A protruding loop that mixes a large aromatic ring with small polar side chains is an awkward thing to bind, because a partner has to cover its hydrophobic parts without leaving buried polar groups unpaired. This site, on an SSI family serine proteinase inhibitor from Nocardia, set such a loop beside helices bearing charged residues.

Target sequence: MRRRMVSVMVVLATTVTPLGVANAAPATGKTELTITVSESGDTATDGTFTLSCNPVGGDHWAGADACKRLDTLRAGGMTGFPPVPPDAWCTHQYGGPATAHIQGTWAGRKVDAVFDRNNGCEISRWDRLVPVLPQPPQA

Starting 90-residue minibinder: DLKEKLLRFVESNPAALEAFRKINYYDLLYGGDDPEEAVRQLRAAMRRFVELVKAAGDPELIEGLREMLSSPAYRDYGHVFSYMERLLNQ

All structures were computer models, and the effects on binding were predicted from them rather than measured. Each trial was made from and compared with the current lead, the best design up to that point, beginning with the starting sequence. Mutations always refer to the binder.

## Trial 1: E11L+F20Y+V80F

Predicted affinity fell sharply with E11L+F20Y+V80F. In the current lead, E11 on helix 1 had rested against target T91 and hydrogen-bonded to the backbone and side chain of target H92. Binder F20 on helix 2 had also met T91, while V80 on helix 6 had no stable contact. The variant could not be placed reliably. Leucine's inability to make side-chain hydrogen bonds was a plausible cause, though not an isolated one.

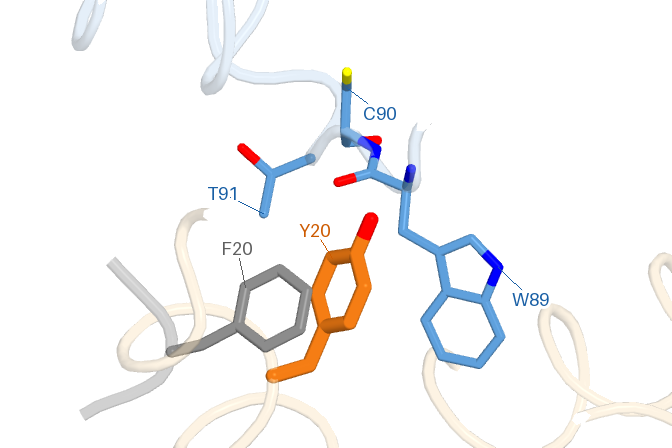
F20Y is shown near target W89, C90 and T91, with the old side chain gray, the new one orange and target residues blue. Each close-up shows one of several predicted models, with close polar atoms joined by dashes; a bond that most other predictions lack is treated as absent in the text.

## Trial 2: V10S+Y30W

V10S+Y30W was predicted to be very harmful. Binder V10 on helix 1 had only grazed target T91, whereas loop residue Y30 had lain against target G77, M78 and R128, its backbone hydrogen-bonded to the arginine. No trustworthy binding mode emerged, so either the bulkier ring or the more polar helix residue could have been responsible.

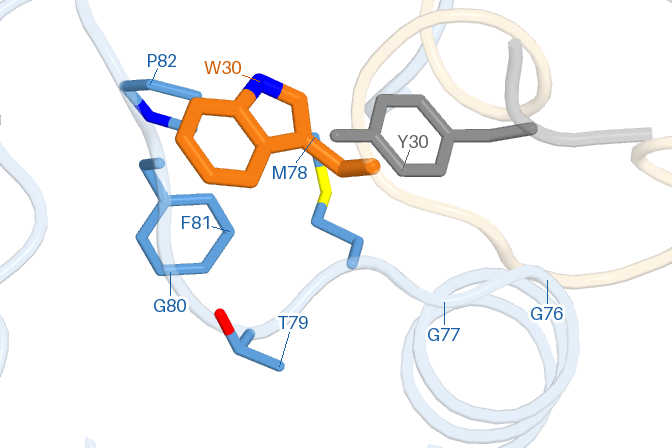
Y30W is overlaid on the earlier design's pose, beside target G76 through P82.

## Trial 3: A73R+Y74I

With A73R+Y74I, both on helix 5, predicted affinity dropped steeply. Binder A73 had nestled among target P85, D87 and A88, its backbone bonded to D87, and Y74 had covered target A88 and W89 while hydrogen-bonding to the W89 backbone. Arginine kept only P85, and isoleucine held nothing steadily. The binder shifted, and a new hydrogen bond from its D33 to target T72 apparently could not replace that close fit.

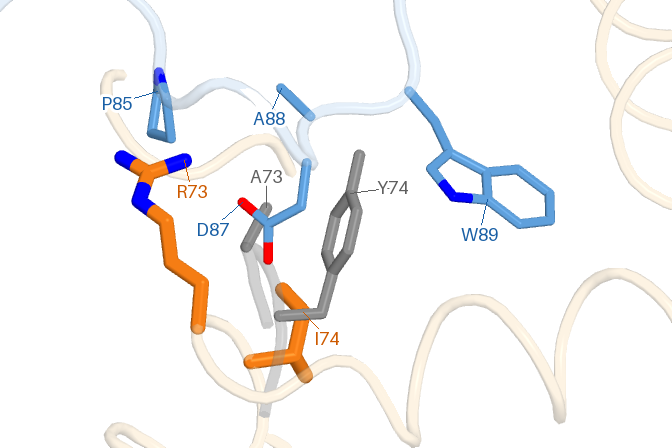
A73R+Y74I is shown with target P85, D87, A88 and W89.

## Trial 4: E4D+E11K

The helix 1 pair E4D+E11K brought a large fall in predicted affinity. Binder E4 had been at the very edge of target H92, so the charge reversal at position 11 was the likelier culprit: lysine cannot accept hydrogen bonds as glutamate does. Without a dependable model of the complex, this remained an inference.

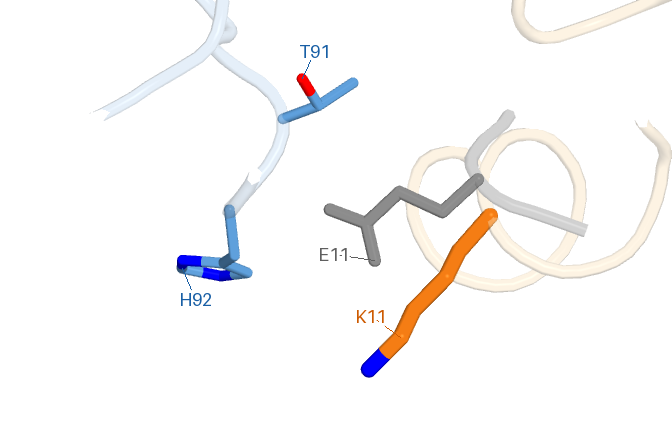
E11K appears beside target T91 and H92.

## Trial 5: L7M+P35E

L7M+P35E was predicted to be harmful. On helix 1, methionine kept leucine's contacts with target C90 and T91 and added W89 as the binder moved. Binder loop position 35 had no steady contact before or after. The contacts did not explain the loss.

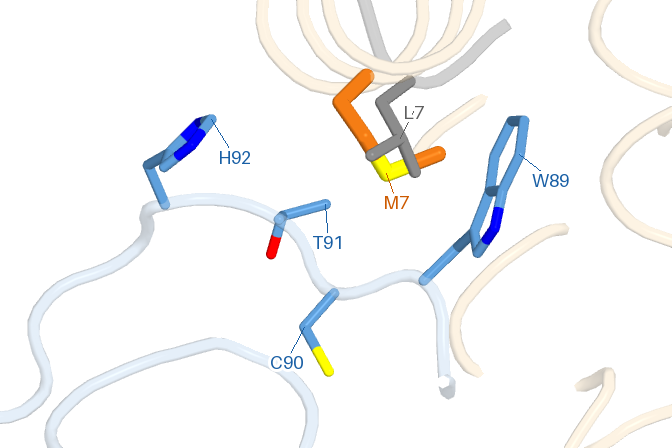
L7M is drawn with target W89, C90, T91 and H92.

## Trial 6: K3R+L17F+L42E

Predicted affinity fell for K3R+L17F+L42E. Binder R3 on helix 1 stayed on target W89 and added a hydrogen bond to the A88 backbone, and F17 on helix 2 settled against target Q93. However, the pose changed, separating binder Y26 from target P82 and binder Y30 from target M78. Those losses may have outweighed the gains, or the new charge at position 42, away from the interface, may have unsettled helix 3.

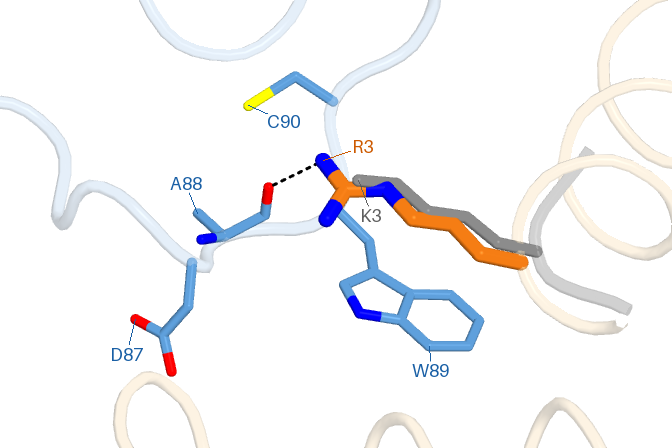
K3R is shown near target D87, A88, W89 and C90.

## Trial 7: L7F+F20W+P35A

L7F+F20W+P35A was predicted to do severe harm. Binder L7 and F20 had converged on target T91 from neighboring helices, while P35 lay off the interface. Enlarging both side chains may have crowded that small threonine, but the variant's placement was too uncertain to show it.

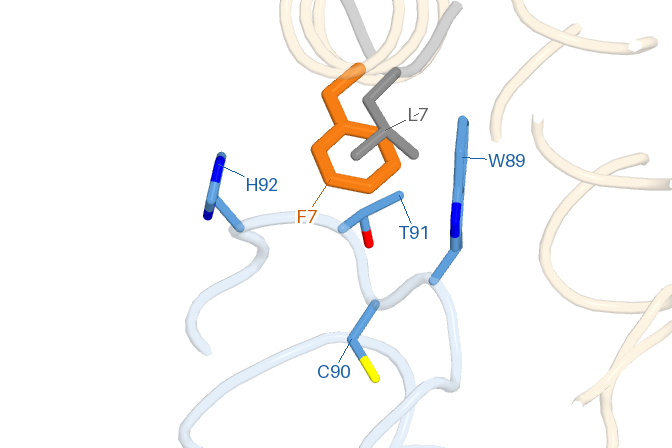
L7F appears alongside target W89 through H92.

## Trial 8: Y25F+L29F

Y25F+L29F lowered predicted affinity. Binder Y25 on helix 2 had lacked a consistent partner, and phenylalanine there reached target P85 and A88 in a shifted pose. Binder loop position 29 only brushed target G76 either way, and binder Y26 gained a hydrogen bond to the target V84 backbone. These added contacts left the decline unexplained.

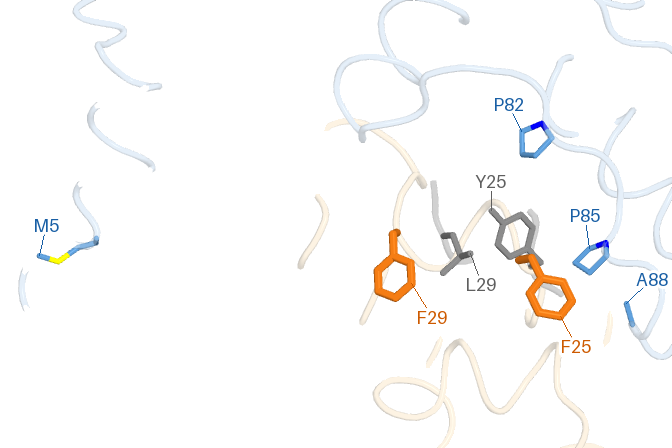
Y25F+L29F is shown with target M5, P82, P85 and A88.

## Trial 9: E11S+E67Q

E11S+E67Q came out as harmful in the prediction. On helix 4, Q67 lay against target W89 just as glutamate had. Binder S11, however, lost the hydrogen bonds to target H92 and scarcely reached T91. Serine can hydrogen-bond, but it was probably too short to span this gap.

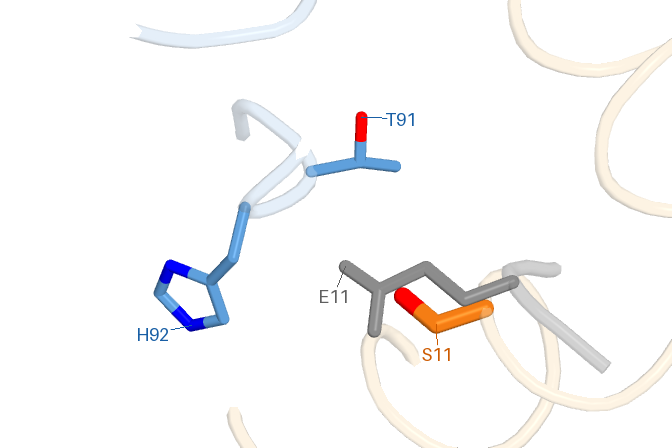
E11S is drawn next to target T91 and H92.

## Trial 10: L2N+M68I

Predicted affinity fell a long way with L2N+M68I. Binder M68 on helix 4 had pressed against target W89, which L2 on helix 1 only skimmed. Branched isoleucine may follow an indole ring less well than flexible methionine, but there was no reliable pose to check, and L2N could have contributed.

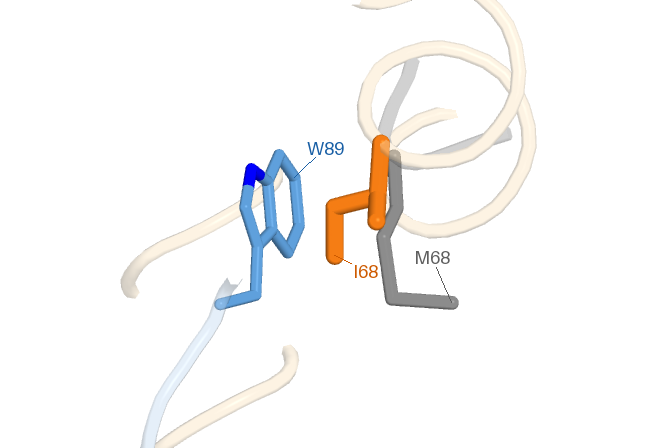
M68I is overlaid on the earlier design's pose, next to target W89.

## Trial 11: P35S+S71K

Predicted affinity rose with P35S+S71K. Binder S71, in the loop before helix 5, had hardly reached target D87 and W89. The longer lysine lay against D87, where its positive charge may have suited the aspartate, although no salt bridge was modelled. Position 35 still had no steady contact, but an effect on loop shape could not be excluded.

The binder also moved. Its L7 gained target H92 and its Y30 traded target M78 for P82, while its Y26 lost a hydrogen bond to the target P83 backbone and its Y74 stopped packing against W89. This variant became the current lead, carrying both mutations forward.

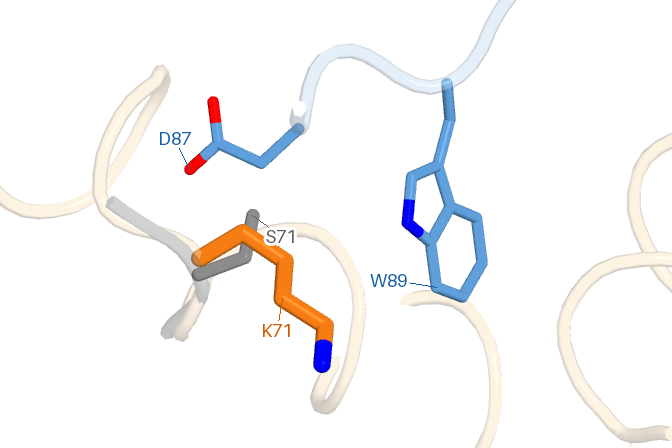
S71K is shown with target D87 and W89.

## Trial 12: K3R+G31E+S35P

K3R+G31E+S35P was predicted to be harmless, leaving affinity about level. Binder R3 kept lysine's contact with target W89, and loop position 31 exchanged a backbone hydrogen bond with target G77 for a salt bridge to target R128. The restored proline stayed off the interface. A shift undid the recently gained contacts of binder L7 and Y30, so gains and losses may have cancelled. The current lead was retained.

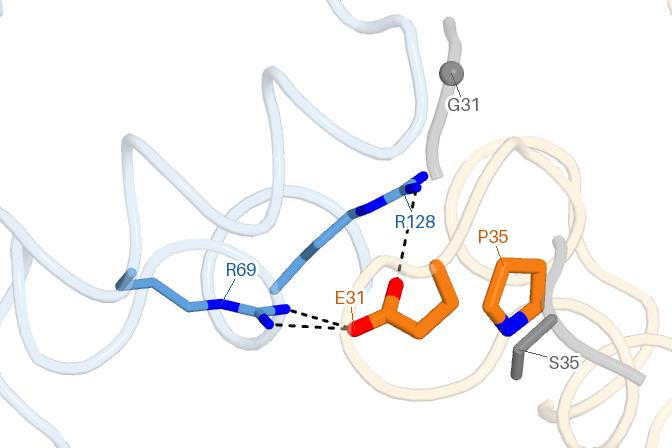
G31E+S35P is shown with target R69 and R128, the old binder overlaid on the new pose.

## Trial 13: E11D+R21M

E11D+R21M reduced predicted affinity. Aspartate preserved the hydrogen bonds to target H92 but no longer covered T91, which binder L7 also lost, and the backbone bond from binder Y26 to target R128 disappeared. On helix 2, M21 gained target Q93 and G120, and L17 gained T91. The result suggested that glutamate's extra methylene mattered along with its carboxylate, though E11D was not tested alone.

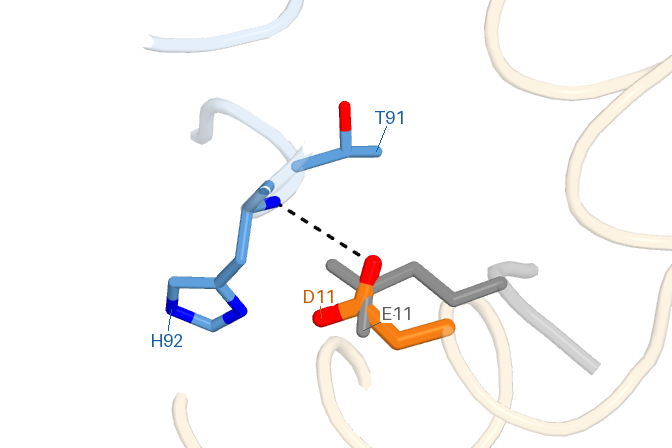
E11D appears with target T91 and H92.

## Trial 14: D27A+Y30F+I62P

D27A+Y30F+I62P was predicted to be helpful. Alanine on helix 2 gave up the salt bridge between binder D27 and target R128. Binder F30, lacking tyrosine's hydroxyl, kept target P82 and added P85, a reasonable match because proline rings pack well against aromatic faces. Position 62 on helix 4 had no steady target contact either way, though proline can bend a helix.

In the new pose, binder Y25 hydrogen-bonded to target R69 and met D127, and binder V10 closed onto T91. Binder L7 left target T91 and H92, and E11 lost its packing against H92 while keeping its hydrogen bonds. The benefit may have come from this overall reseating, and no single mutation could be credited. All three passed into the current lead.

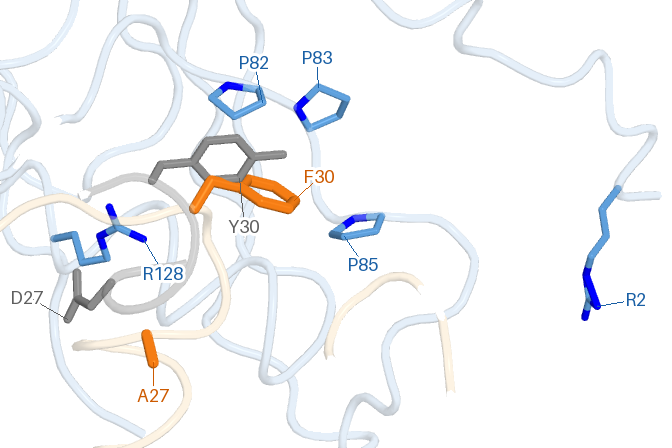
D27A+Y30F is drawn with target residues including P82, P83, P85 and R128.

## Trial 15: L17S+R21K+Y74L

For L17S+R21K+Y74L, the fall in predicted affinity was large. Binder L74 lost tyrosine's contact with target A88 and its hydrogen bond to the W89 backbone. Neighboring P72 and A73 lost packing against target D87, and A73 against A88 too, suggesting that tyrosine had helped seat helix 5. On helix 2, S17 let go of target Q93, while position 21 remained peripheral.

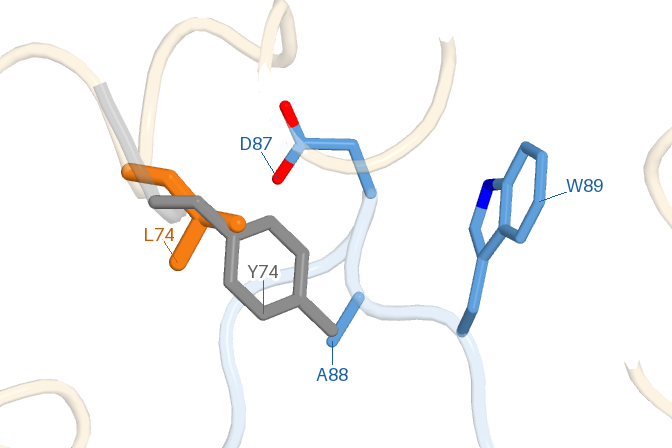
Y74L is shown beside target D87, A88 and W89.

## Trial 16: K3L+G32Y+D33Q

K3L+G32Y+D33Q was predicted to be strongly harmful. Binder K3 had lain on target W89. In the binder's loop, G32 had bonded backbone to backbone with target G76, and D33 had touched target T72 and formed a salt bridge with R69. Tyrosine restricts backbone shapes open to glycine, and glutamine lacks the charge, so the loop may have lost its fit. No credible pose was available to confirm this.

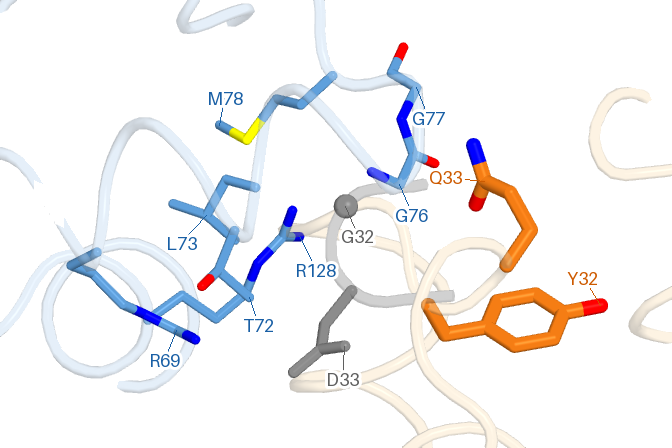
G32Y+D33Q is overlaid on the earlier design's pose, near target residues including R69, T72, G76 and R128.

## Trial 17: L2I+E67N+Y74W

L2I+E67N+Y74W sent predicted affinity far down. Binder N67 still met target W89, and position 2 lost only a marginal contact with it. Binder W74 kept neither the packing against target A88 nor the bond to the W89 backbone, and A73 also lost A88, although binder K71 picked up D87. An aromatic ring alone therefore seemed insufficient at position 74.

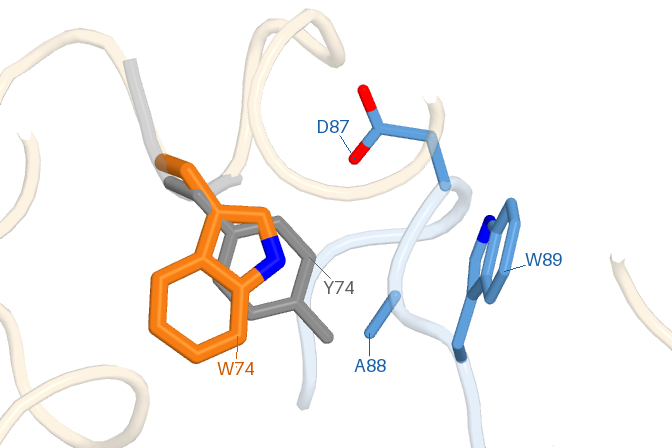
Y74W appears near target D87, A88 and W89.

## Trial 18: L7F+E11R

Predicted affinity fell heavily with L7F+E11R. Binder F7 retained target W89 and C90 and added T91, but R11 had no lasting contact and V10 slipped off T91. Losing the hydrogen bonds to target H92 was the likeliest cause, in keeping with earlier changes at position 11, though the larger F7 may have contributed.

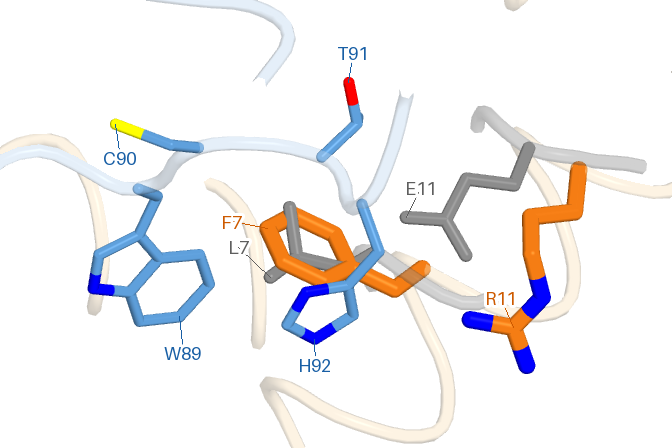
L7F+E11R is shown with target W89, C90, T91 and H92.

## The best design and its lessons

The best design came from trial 14 and carried D27A+Y30F+P35S+I62P+S71K. Its predicted affinity was far above that of the start, and its interface was modelled with confidence.

Final sequence: DLKEKLLRFVESNPAALEAFRKINYYALLFGGDDSEEAVRQLRAAMRRFVELVKAAGDPELPEGLREMLSKPAYRDYGHVFSYMERLLNQ

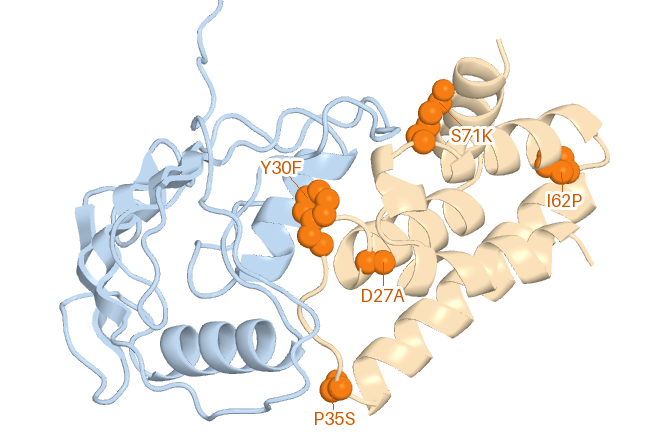
The whole final complex is shown with the target pale blue, the binder pale orange and side chains that differ from the start as orange spheres.

Because mutations always came in groups, the preferences at single positions were inferences. The predictions most consistently favored glutamate at binder position 11, long enough to cover target T91 while hydrogen-bonding to H92, and tyrosine at 74, lying on target A88 and bonding to the W89 backbone. Every variant that replaced either one fared worse.

Around these, the favored design surrounded target W89 with the aliphatic portions of binder K3, L6, L7, E67, M68 and K71, covered T91 with V10 and F20, and fitted small A73 against target P85, D87 and A88. Binder F30 offered a nonpolar ring to target P82 and P85, while Y25 and the glycine-containing loop through D33 engaged target R69, G76 and R128.

The predictions argued against shorter, hydrophobic or positive side chains at binder position 11, larger ones at 7, 20 or 73, and disturbing M68 or the G32 and D33 pair. They also gave no steady reward for extra contacts, favoring instead a binder that enclosed the target's loop while preserving hydrogen bonds to its backbone.